How does an antibody hold a surface on which oily and charged side chains lie side by side? The site considered here, on a bacterial carboxypeptidase regulatory-like domain-containing protein, consists largely of strands bearing aliphatic and aromatic groups, and loops rich in carboxylates and amides. Covering the nonpolar groups is generally favorable, but any polar group that loses its water needs a partner in return.

The target sequence is: MSTLLQQAPFFLLLLLFWQSPALGLTLSGVVIDDEETVAGVEIMLTDASNNVVLDSLYTNRKGAFRFSVKPGIFNIGAFKDEYAVNWSRGVAVKDTDISIRIEFTPKAFAEDPLSVSDDCE

The starting antibody Fv is: VH: QVQLQQSGPRLVRPSQTLSLTCAISGDSITARNVTWNWIRQSPSRGLEWLGYTLYTDEWDNDYAVSVKSRITVNPDTSRNQFTLQLNSVTPEDTALYYCARKQGAFGFGYWGQGTLVTVSS VL: QSALTQPASVSGSPGQSITISCTGTSSDIGKYIFVSWYQQHPDKAPKVLLYYVNNRASGVSSRFSGSKSGNTASLTISGLQAEDQADYHCSSRADSTPVVFGGGTKLTVL

Folding the sequences together gives this model.
Amino acid sequence: MSTLLQQAPFFLLLLLFWQSPALGLTLSGVVIDDEETVAGVEIMLTDASNNVVLDSLYTNRKGAFRFSVKPGIFNIGAFKDEYAVNWSRGVAVKDTDISIRIEFTPKAFAEDPLSVSDDCE
Amino acid sequence: QVQLQQSGPRLVRPSQTLSLTCAISGDSITARNVTWNWIRQSPSRGLEWLGYTLYTDEWDNDYAVSVKSRITVNPDTSRNQFTLQLNSVTPEDTALYYCARKQGAFGFGYWGQGTLVTVSS
Amino acid sequence: QSALTQPASVSGSPGQSITISCTGTSSDIGKYIFVSWYQQHPDKAPKVLLYYVNNRASGVSSRFSGSKSGNTASLTISGLQAEDQADYHCSSRADSTPVVFGGGTKLTVL
Repeated sequence: MSTLLQQAPFFLLLLLFWQSPALGLTLSGVVIDDEETVAGVEIMLTDASNNVVLDSLYTNRKGAFRFSVKPGIFNIGAFKDEYAVNWSRGVAVKDTDISIRIEFTPKAFAEDPLSVSDDCE
Repeated sequence: QVQLQQSGPRLVRPSQTLSLTCAISGDSITARNVTWNWIRQSPSRGLEWLGYTLYTDEWDNDYAVSVKSRITVNPDTSRNQFTLQLNSVTPEDTALYYCARKQGAFGFGYWGQGTLVTVSS
Repeated sequence: QSALTQPASVSGSPGQSITISCTGTSSDIGKYIFVSWYQQHPDKAPKVLLYYVNNRASGVSSRFSGSKSGNTASLTISGLQAEDQADYHCSSRADSTPVVFGGGTKLTVL
């Protein structure tokens, strides 16, 4: 059985769970400040319009985060008190796992409006 | 379903330590996507966030500036609970104390039942 | 840490719409999109209504909506009902703290 959706009795059981393992992709990344990983960063996953929160978590000791997603286009926000707000927008996950690198800038050095605020218009 | 059950004394004398416990069911205190928080409520100050503990392969705590010198939030993985310890209390610490689970941008989705603590001689 | 400013009370009649404001600064509401709203009935813990400005928590009626402009966030309750009579609290992320709350608003349904 190459997919769970191809067998009649197992297909009905999978439909009851409303999940397809073959559609789950990984959107992951690491948060870095000048080559050092940053733990405890609040990571937020939203839809492409930045209107709907899909998931939210915190980076681990190695600055890493991981989301299980369906194919789509996402925005990723990263927030920690000492750091400028960071948005990675338009992250496309189509048919393979995606890993990104988030570059954090301490607030003391962040004078660019794109780096400091998530208010834009 | 996640439930938070509070316990602890309702009367504490000035200069003593206020100690409250929050027992977690339906989730693990080592869940990677949430913070475990203490919040208090009084007529004069409304809701006031006090602090949290967060598991990111090690325990990470953050505390409100107003209480930072007196507060400790301790996780206990073996009992799946966390405690608030607030030292050197005064009558201004009289409040209704809540524990709460916050999942990032989703906010405080689960709250304990509240414990009214009176600080008086 | 400074509380966000909410009106102490608002009132409305059944079927009307009301709006509760939550005003902060450029270091909290003006900067962050982490605005949440909580409903609290007497002798109950707060219950999350909205998060991320306008996302409704599970089971929350579409009569509740949120918005943010500049340093002010707003909660709007349309089609006001008797059960909406409660205290309402806003919260935001701030530069100095992960969470700051407003002072609370008592909504009276006339």

Numbering runs sequentially along each chain and follows no antibody scheme. Every structure and outcome here comes from a predictive model, and none is measured at the bench. Each trial alters the template, meaning the best design so far, and is compared with it.

The first trial puts isoleucine in place of light-chain Tyr52, in CDR-L2, and computed binding goes down. The tyrosine lies against target Met44, Thr46, Asn51 and Val53 and hydrogen-bonds to target Asn50. The model cannot place the variant reliably, so its contacts are unknown. Isoleucine is hydrophobic, but it lacks both the broad ring and the hydroxyl, and either may matter.

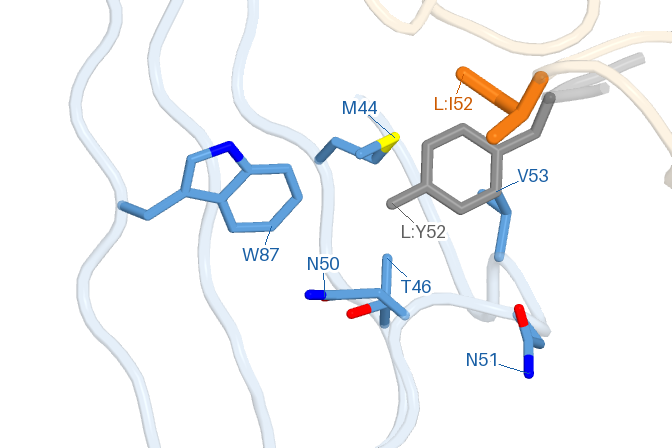
Isoleucine (orange) in place of light-chain Tyr52 (gray), with target residues in blue, including Met44, Thr46, Asn50 and Val53. Each close-up shows one of several predicted models, with close polar atoms joined by dashes; the discussion ignores those that don't recur across predictions.

With tyrosine in place of light-chain Asn55, in the same loop, the antibody is far less likely to bind, by the model. The asparagine hydrogen-bonds to the target backbone at Asn51 and Val53. No dependable complex emerges for the variant. Backbone partners set strict distances and angles, which a short amide can meet and a long phenol presumably cannot.

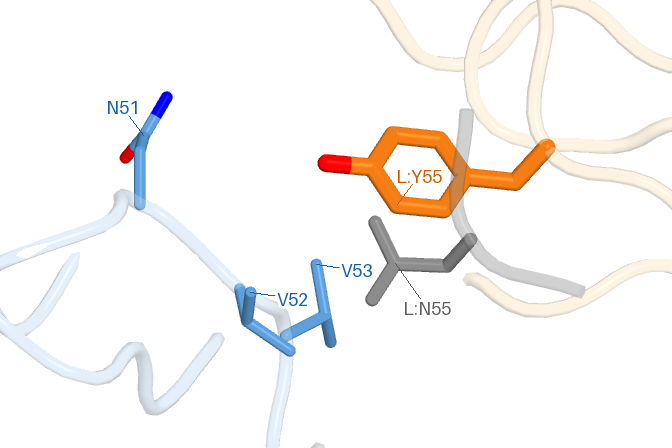
Tyrosine in place of light-chain Asn55, beside target Asn51, Val52 and Val53.

Arginine in place of heavy-chain Ala105, in CDR-H3, sends computed binding sharply down. The alanine nestles against target Met44 and Val53 while its backbone hydrogen-bonds to target Glu42 and Ser56. Although the nearby carboxylate might seem to invite an arginine, the variant finds no convincing position. A spot this close to the target probably has too little room.

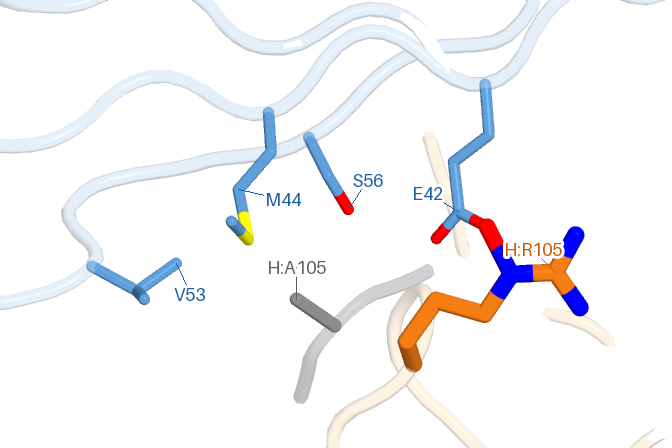
Arginine in place of heavy-chain Ala105, among target Glu42, Met44, Val53 and Ser56.

The fourth trial combines tyrosine in place of heavy-chain Leu54, glutamate in place of light-chain Tyr32 and tyrosine in place of light-chain Arg93. Computed binding falls steeply. In the template, the leucine rests on target Tyr58, the CDR-L1 tyrosine covers target Phe79 and Val85 and hydrogen-bonds to Lys107, and the arginine forms salt bridges with target Glu42 and Asp81. The new arrangement is uncertain. Removing a cation and adding an anion near an acidic surface is a plausible cost, but no single mutation can be blamed.

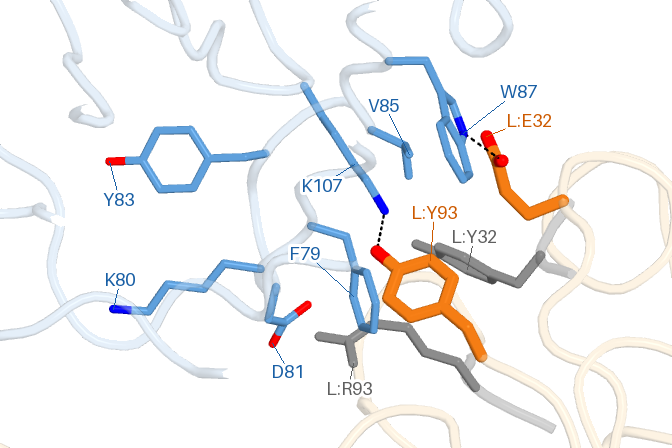
Tyrosine in place of light-chain Arg93 and glutamate in place of light-chain Tyr32, near target Phe79, Asp81, Val85 and Lys107.

Glutamate in place of heavy-chain Ala105 makes the design much less likely to bind, by the model. No trustworthy geometry results, but the mutation would bring a carboxylate toward target Glu42 and the nonpolar Met44 and Val53. Since long side chains of either charge fare badly here, bulk or the burial of charge is a likelier explanation than repulsion alone.

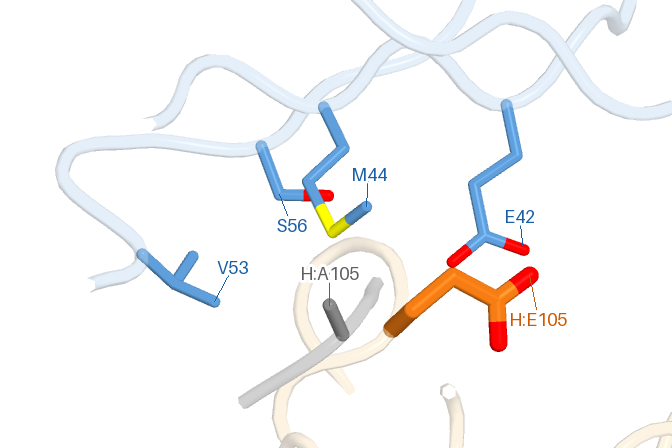
Glutamate in place of heavy-chain Ala105, overlaid on the template's pose with target Glu42, Met44, Val53 and Ser56.

Leucine in place of both light-chain Tyr32 and Tyr52, together with alanine in place of light-chain Asp95, lowers computed binding. The tyrosines supply packing and hydrogen bonds, and the aspartate forms a salt bridge with target Lys107. The replacements cannot make those polar interactions, though without a reliable structure or separate variants the loss cannot be apportioned.

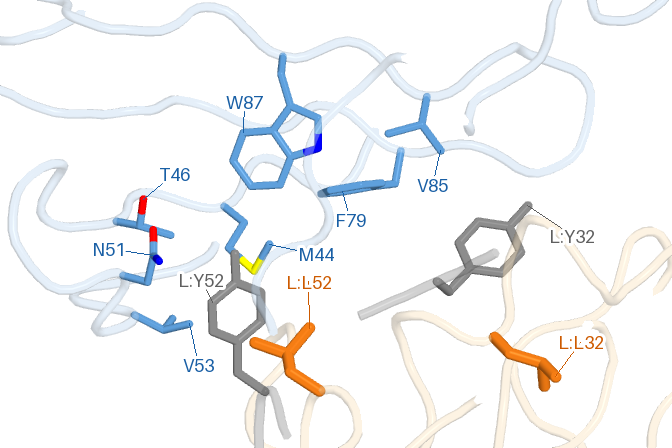
Leucine in place of light-chain Tyr52 and Tyr32, with target Met44, Val53, Phe79 and Val85.

The seventh trial sets glutamine in place of heavy-chain Thr56, tyrosine in place of heavy-chain Glu58 and arginine in place of heavy-chain Gly104, and computed binding goes far down. The threonine touches target Asn60 and shares a main-chain hydrogen bond with target Arg61. The glutamate only grazes that arginine, and the glycine lightly meets target Glu42, Ser56 and Tyr58. The variant's placement is unresolved. Crowding at the former glycine is one possible cause, and disturbance of CDR-H2 is another.

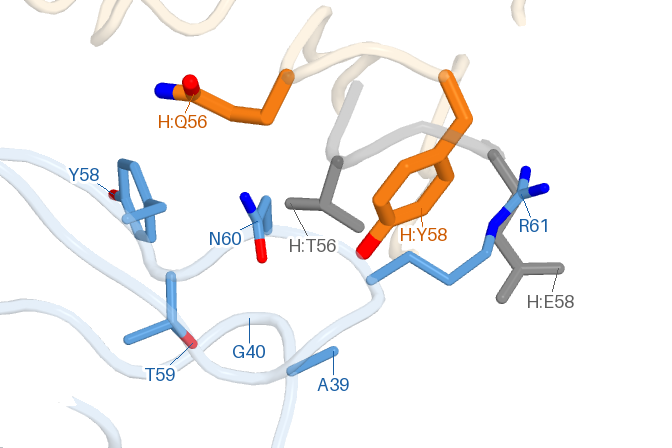
Glutamine in place of heavy-chain Thr56 and tyrosine in place of heavy-chain Glu58, near target Tyr58, Asn60 and Arg61.

A design with tyrosine in place of heavy-chain Asp57, in CDR-H2, is far less likely to bind, by the model. The aspartate sits against target Arg61, whereas the tyrosine cannot be located with confidence. Even without a defined salt bridge, a small acid may suit this cationic neighbor or help shape its own loop.

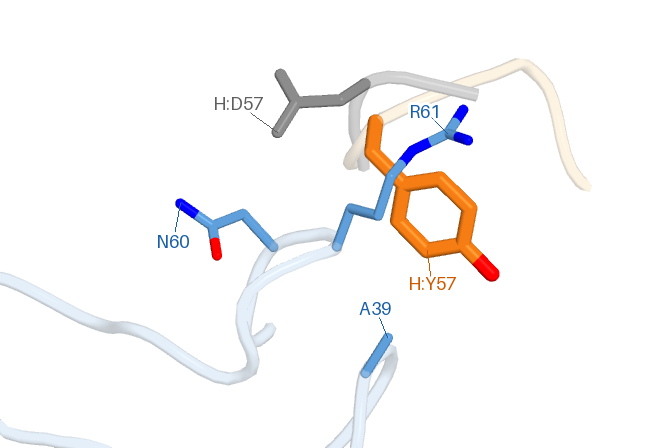
Tyrosine in place of heavy-chain Asp57, beside target Ala39, Asn60 and Arg61.

With leucine in place of heavy-chain Gln103, in CDR-H3, computed binding goes down. The glutamine only brushes target Asp55 and Ser56, and the variant yields no firm structure, so the contacts do not explain the result.

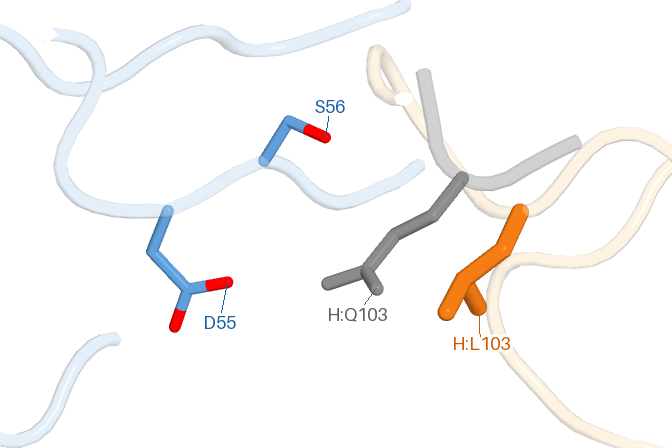
Leucine in place of heavy-chain Gln103, near target Asp55 and Ser56.

Arginine in place of heavy-chain Lys102, also in CDR-H3, makes the antibody far more likely to bind, by the model. The lysine scarcely reaches target Glu42, but the arginine forms a salt bridge with it. The charge is unchanged, so the gain probably reflects the reach and flat hydrogen-bonding edge of the guanidinium group. Elsewhere, light-chain Tyr52 gains a hydrogen bond to the backbone of target Asn50, and the backbone of heavy-chain Ala105 loses its bond to target Ser56. This variant becomes the template.

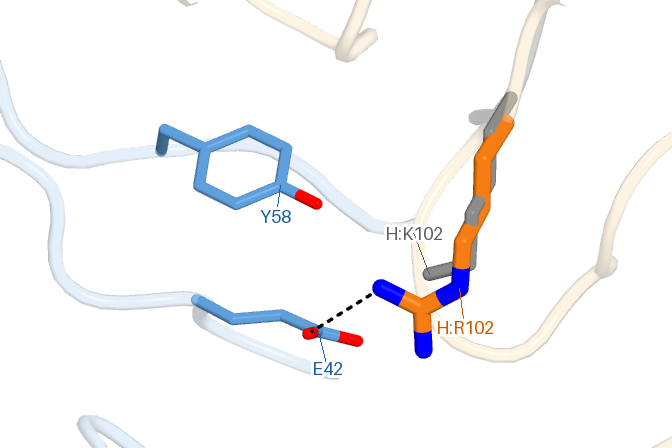
Arginine in place of heavy-chain Lys102, with target Glu42 and Tyr58.

Serine in place of heavy-chain Asn33, in CDR-H1, leaves computed binding essentially unchanged. Either small polar residue leans on target Leu57, suggesting that the amide is dispensable. A new contact between light-chain Ile33 and target Cys120 brings no evident benefit, and the template keeps its asparagine.

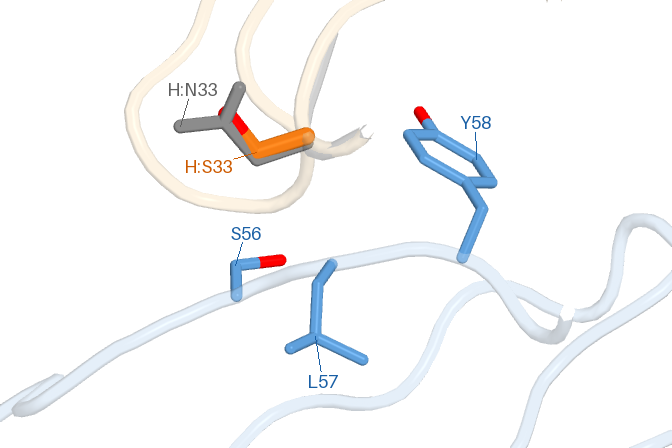
Serine in place of heavy-chain Asn33, alongside target Ser56, Leu57 and Tyr58.

The twelfth trial brings tyrosine in place of heavy-chain Val34, tyrosine in place of light-chain Asp95 and methionine in place of light-chain Ser96. Computed binding goes up. The heavy-chain position remains at the fringe of target Tyr58. In CDR-L3, the new tyrosine gives up the aspartate's salt bridge and backbone hydrogen bond to target Lys107, while the methionine lies against target Asp81, where serine had no lasting contact. Heavy-chain Gln103 gains a hydrogen bond to the backbone of target Ser56, and light-chain Ile33 leaves target Trp87. The new contacts may outweigh the lost ones, but the credit belongs to the set, and all three mutations enter the template.

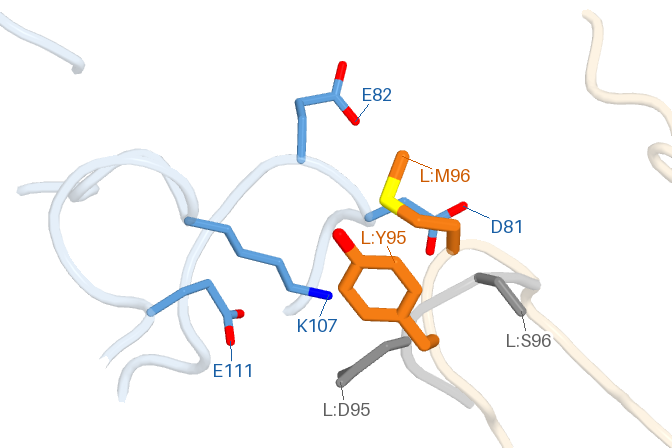
Tyrosine in place of light-chain Asp95 and methionine in place of light-chain Ser96, near target Asp81, Glu82 and Lys107.

With asparagine in place of heavy-chain Leu54, in CDR-H2, computed binding drops sharply. Leucine gives target Tyr58 a nonpolar partner, and the model settles on no clear complex without it. Because the two side chains are of broadly similar size, the loss of hydrophobic character is the likely cause.

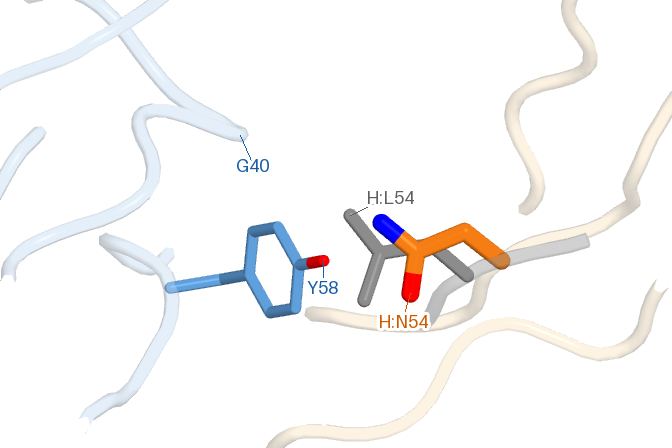
Asparagine in place of heavy-chain Leu54, beside target Gly40 and Tyr58.

Tyrosine in place of heavy-chain Thr35, serine in place of heavy-chain Phe106 and isoleucine in place of light-chain Tyr52 together leave the design much less likely to bind, by the model. The threonine abuts target Tyr58, the phenylalanine spans target Val53, Asp55 and Ser56, and the original tyrosine covers the patch around target Met44. The variant has no credible docking. Stripping aromatic cover from target Val53 may contribute, but only the isoleucine has been tried alone, on an earlier template.

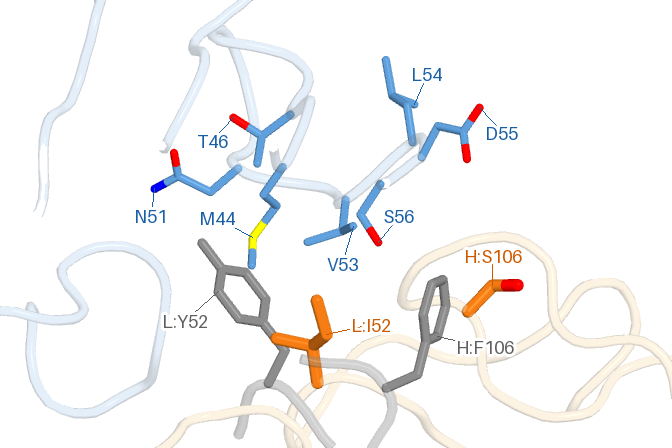
Isoleucine in place of light-chain Tyr52 and serine in place of heavy-chain Phe106, with target Met44, Val53, Asp55 and Ser56.

Asparagine in place of light-chain Ile33, in CDR-L1, raises computed binding. The isoleucine hardly meets target Asp119. The asparagine hydrogen-bonds to it, rests against target Asp118 and bonds to that residue through its own backbone, so an amide appears better suited to this acidic loop. Heavy-chain Leu54, Glu58 and Gly104 gain contacts with target Gly40, Arg61 and Tyr58, respectively. Meanwhile light-chain Tyr32 loses its hydrogen bond to target Lys107, and light-chain Tyr52 releases target Thr46 and the Asn50 backbone. The mutation is kept.

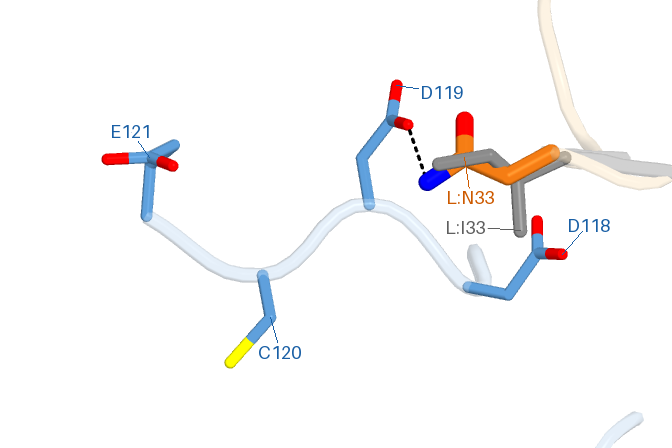
Asparagine in place of light-chain Ile33, near target Asp118, Asp119, Cys120 and Glu121.

This variant is the best of the series and is far more likely to bind than the starting antibody, by the model. It carries heavy-chain Tyr34 and Arg102 with light-chain Asn33, Tyr95 and Met96, and its interface is predicted with confidence.

Its sequence is: VH: QVQLQQSGPRLVRPSQTLSLTCAISGDSITARNYTWNWIRQSPSRGLEWLGYTLYTDEWDNDYAVSVKSRITVNPDTSRNQFTLQLNSVTPEDTALYYCARRQGAFGFGYWGQGTLVTVSS VL: QSALTQPASVSGSPGQSITISCTGTSSDIGKYNFVSWYQQHPDKAPKVLLYYVNNRASGVSSRFSGSKSGNTASLTISGLQAEDQADYHCSSRAYMTPVVFGGGTKLTVL

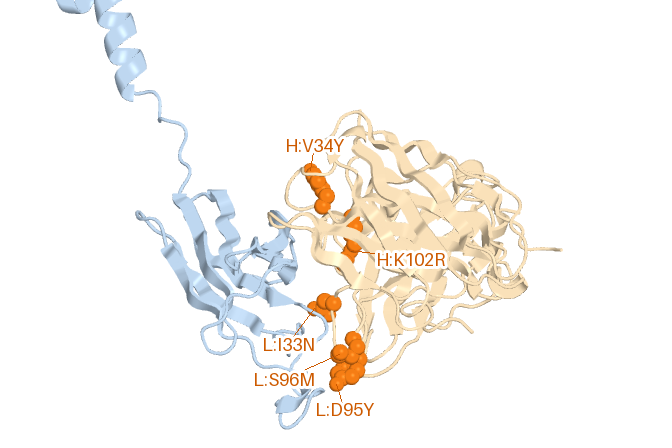
The whole complex, with the target in pale blue, the antibody in pale orange and side chains that differ from the start as orange spheres.

The predictions favor a binder that answers the target's acids with well-placed cations and hydrogen-bond donors. Heavy-chain Arg102 pairs with target Glu42, light-chain Arg93 with target Glu42 and Asp81, and light-chain Asn33 and Lys68 with the target loop around Asp119. The nonpolar surface calls for aromatic cover from light-chain Phe34 and Tyr52 and heavy-chain Phe106 around target Met44 and Val53, and for heavy-chain Leu54 against target Tyr58. Close approaches appear to suit short side chains: heavy-chain Ala105 against the strands, light-chain Asn55 along the target backbone and heavy-chain Asp57 beside target Arg61.

The predictions disfavor long charged residues at heavy-chain 105, tyrosine at light-chain 55 or heavy-chain 57, an amide at heavy-chain 54, and aliphatic replacements for light-chain Tyr52 or heavy-chain Gln103. They leave some freedom at heavy-chain 33, and they allow the salt bridge to target Lys107 to be given up when other changes compensate.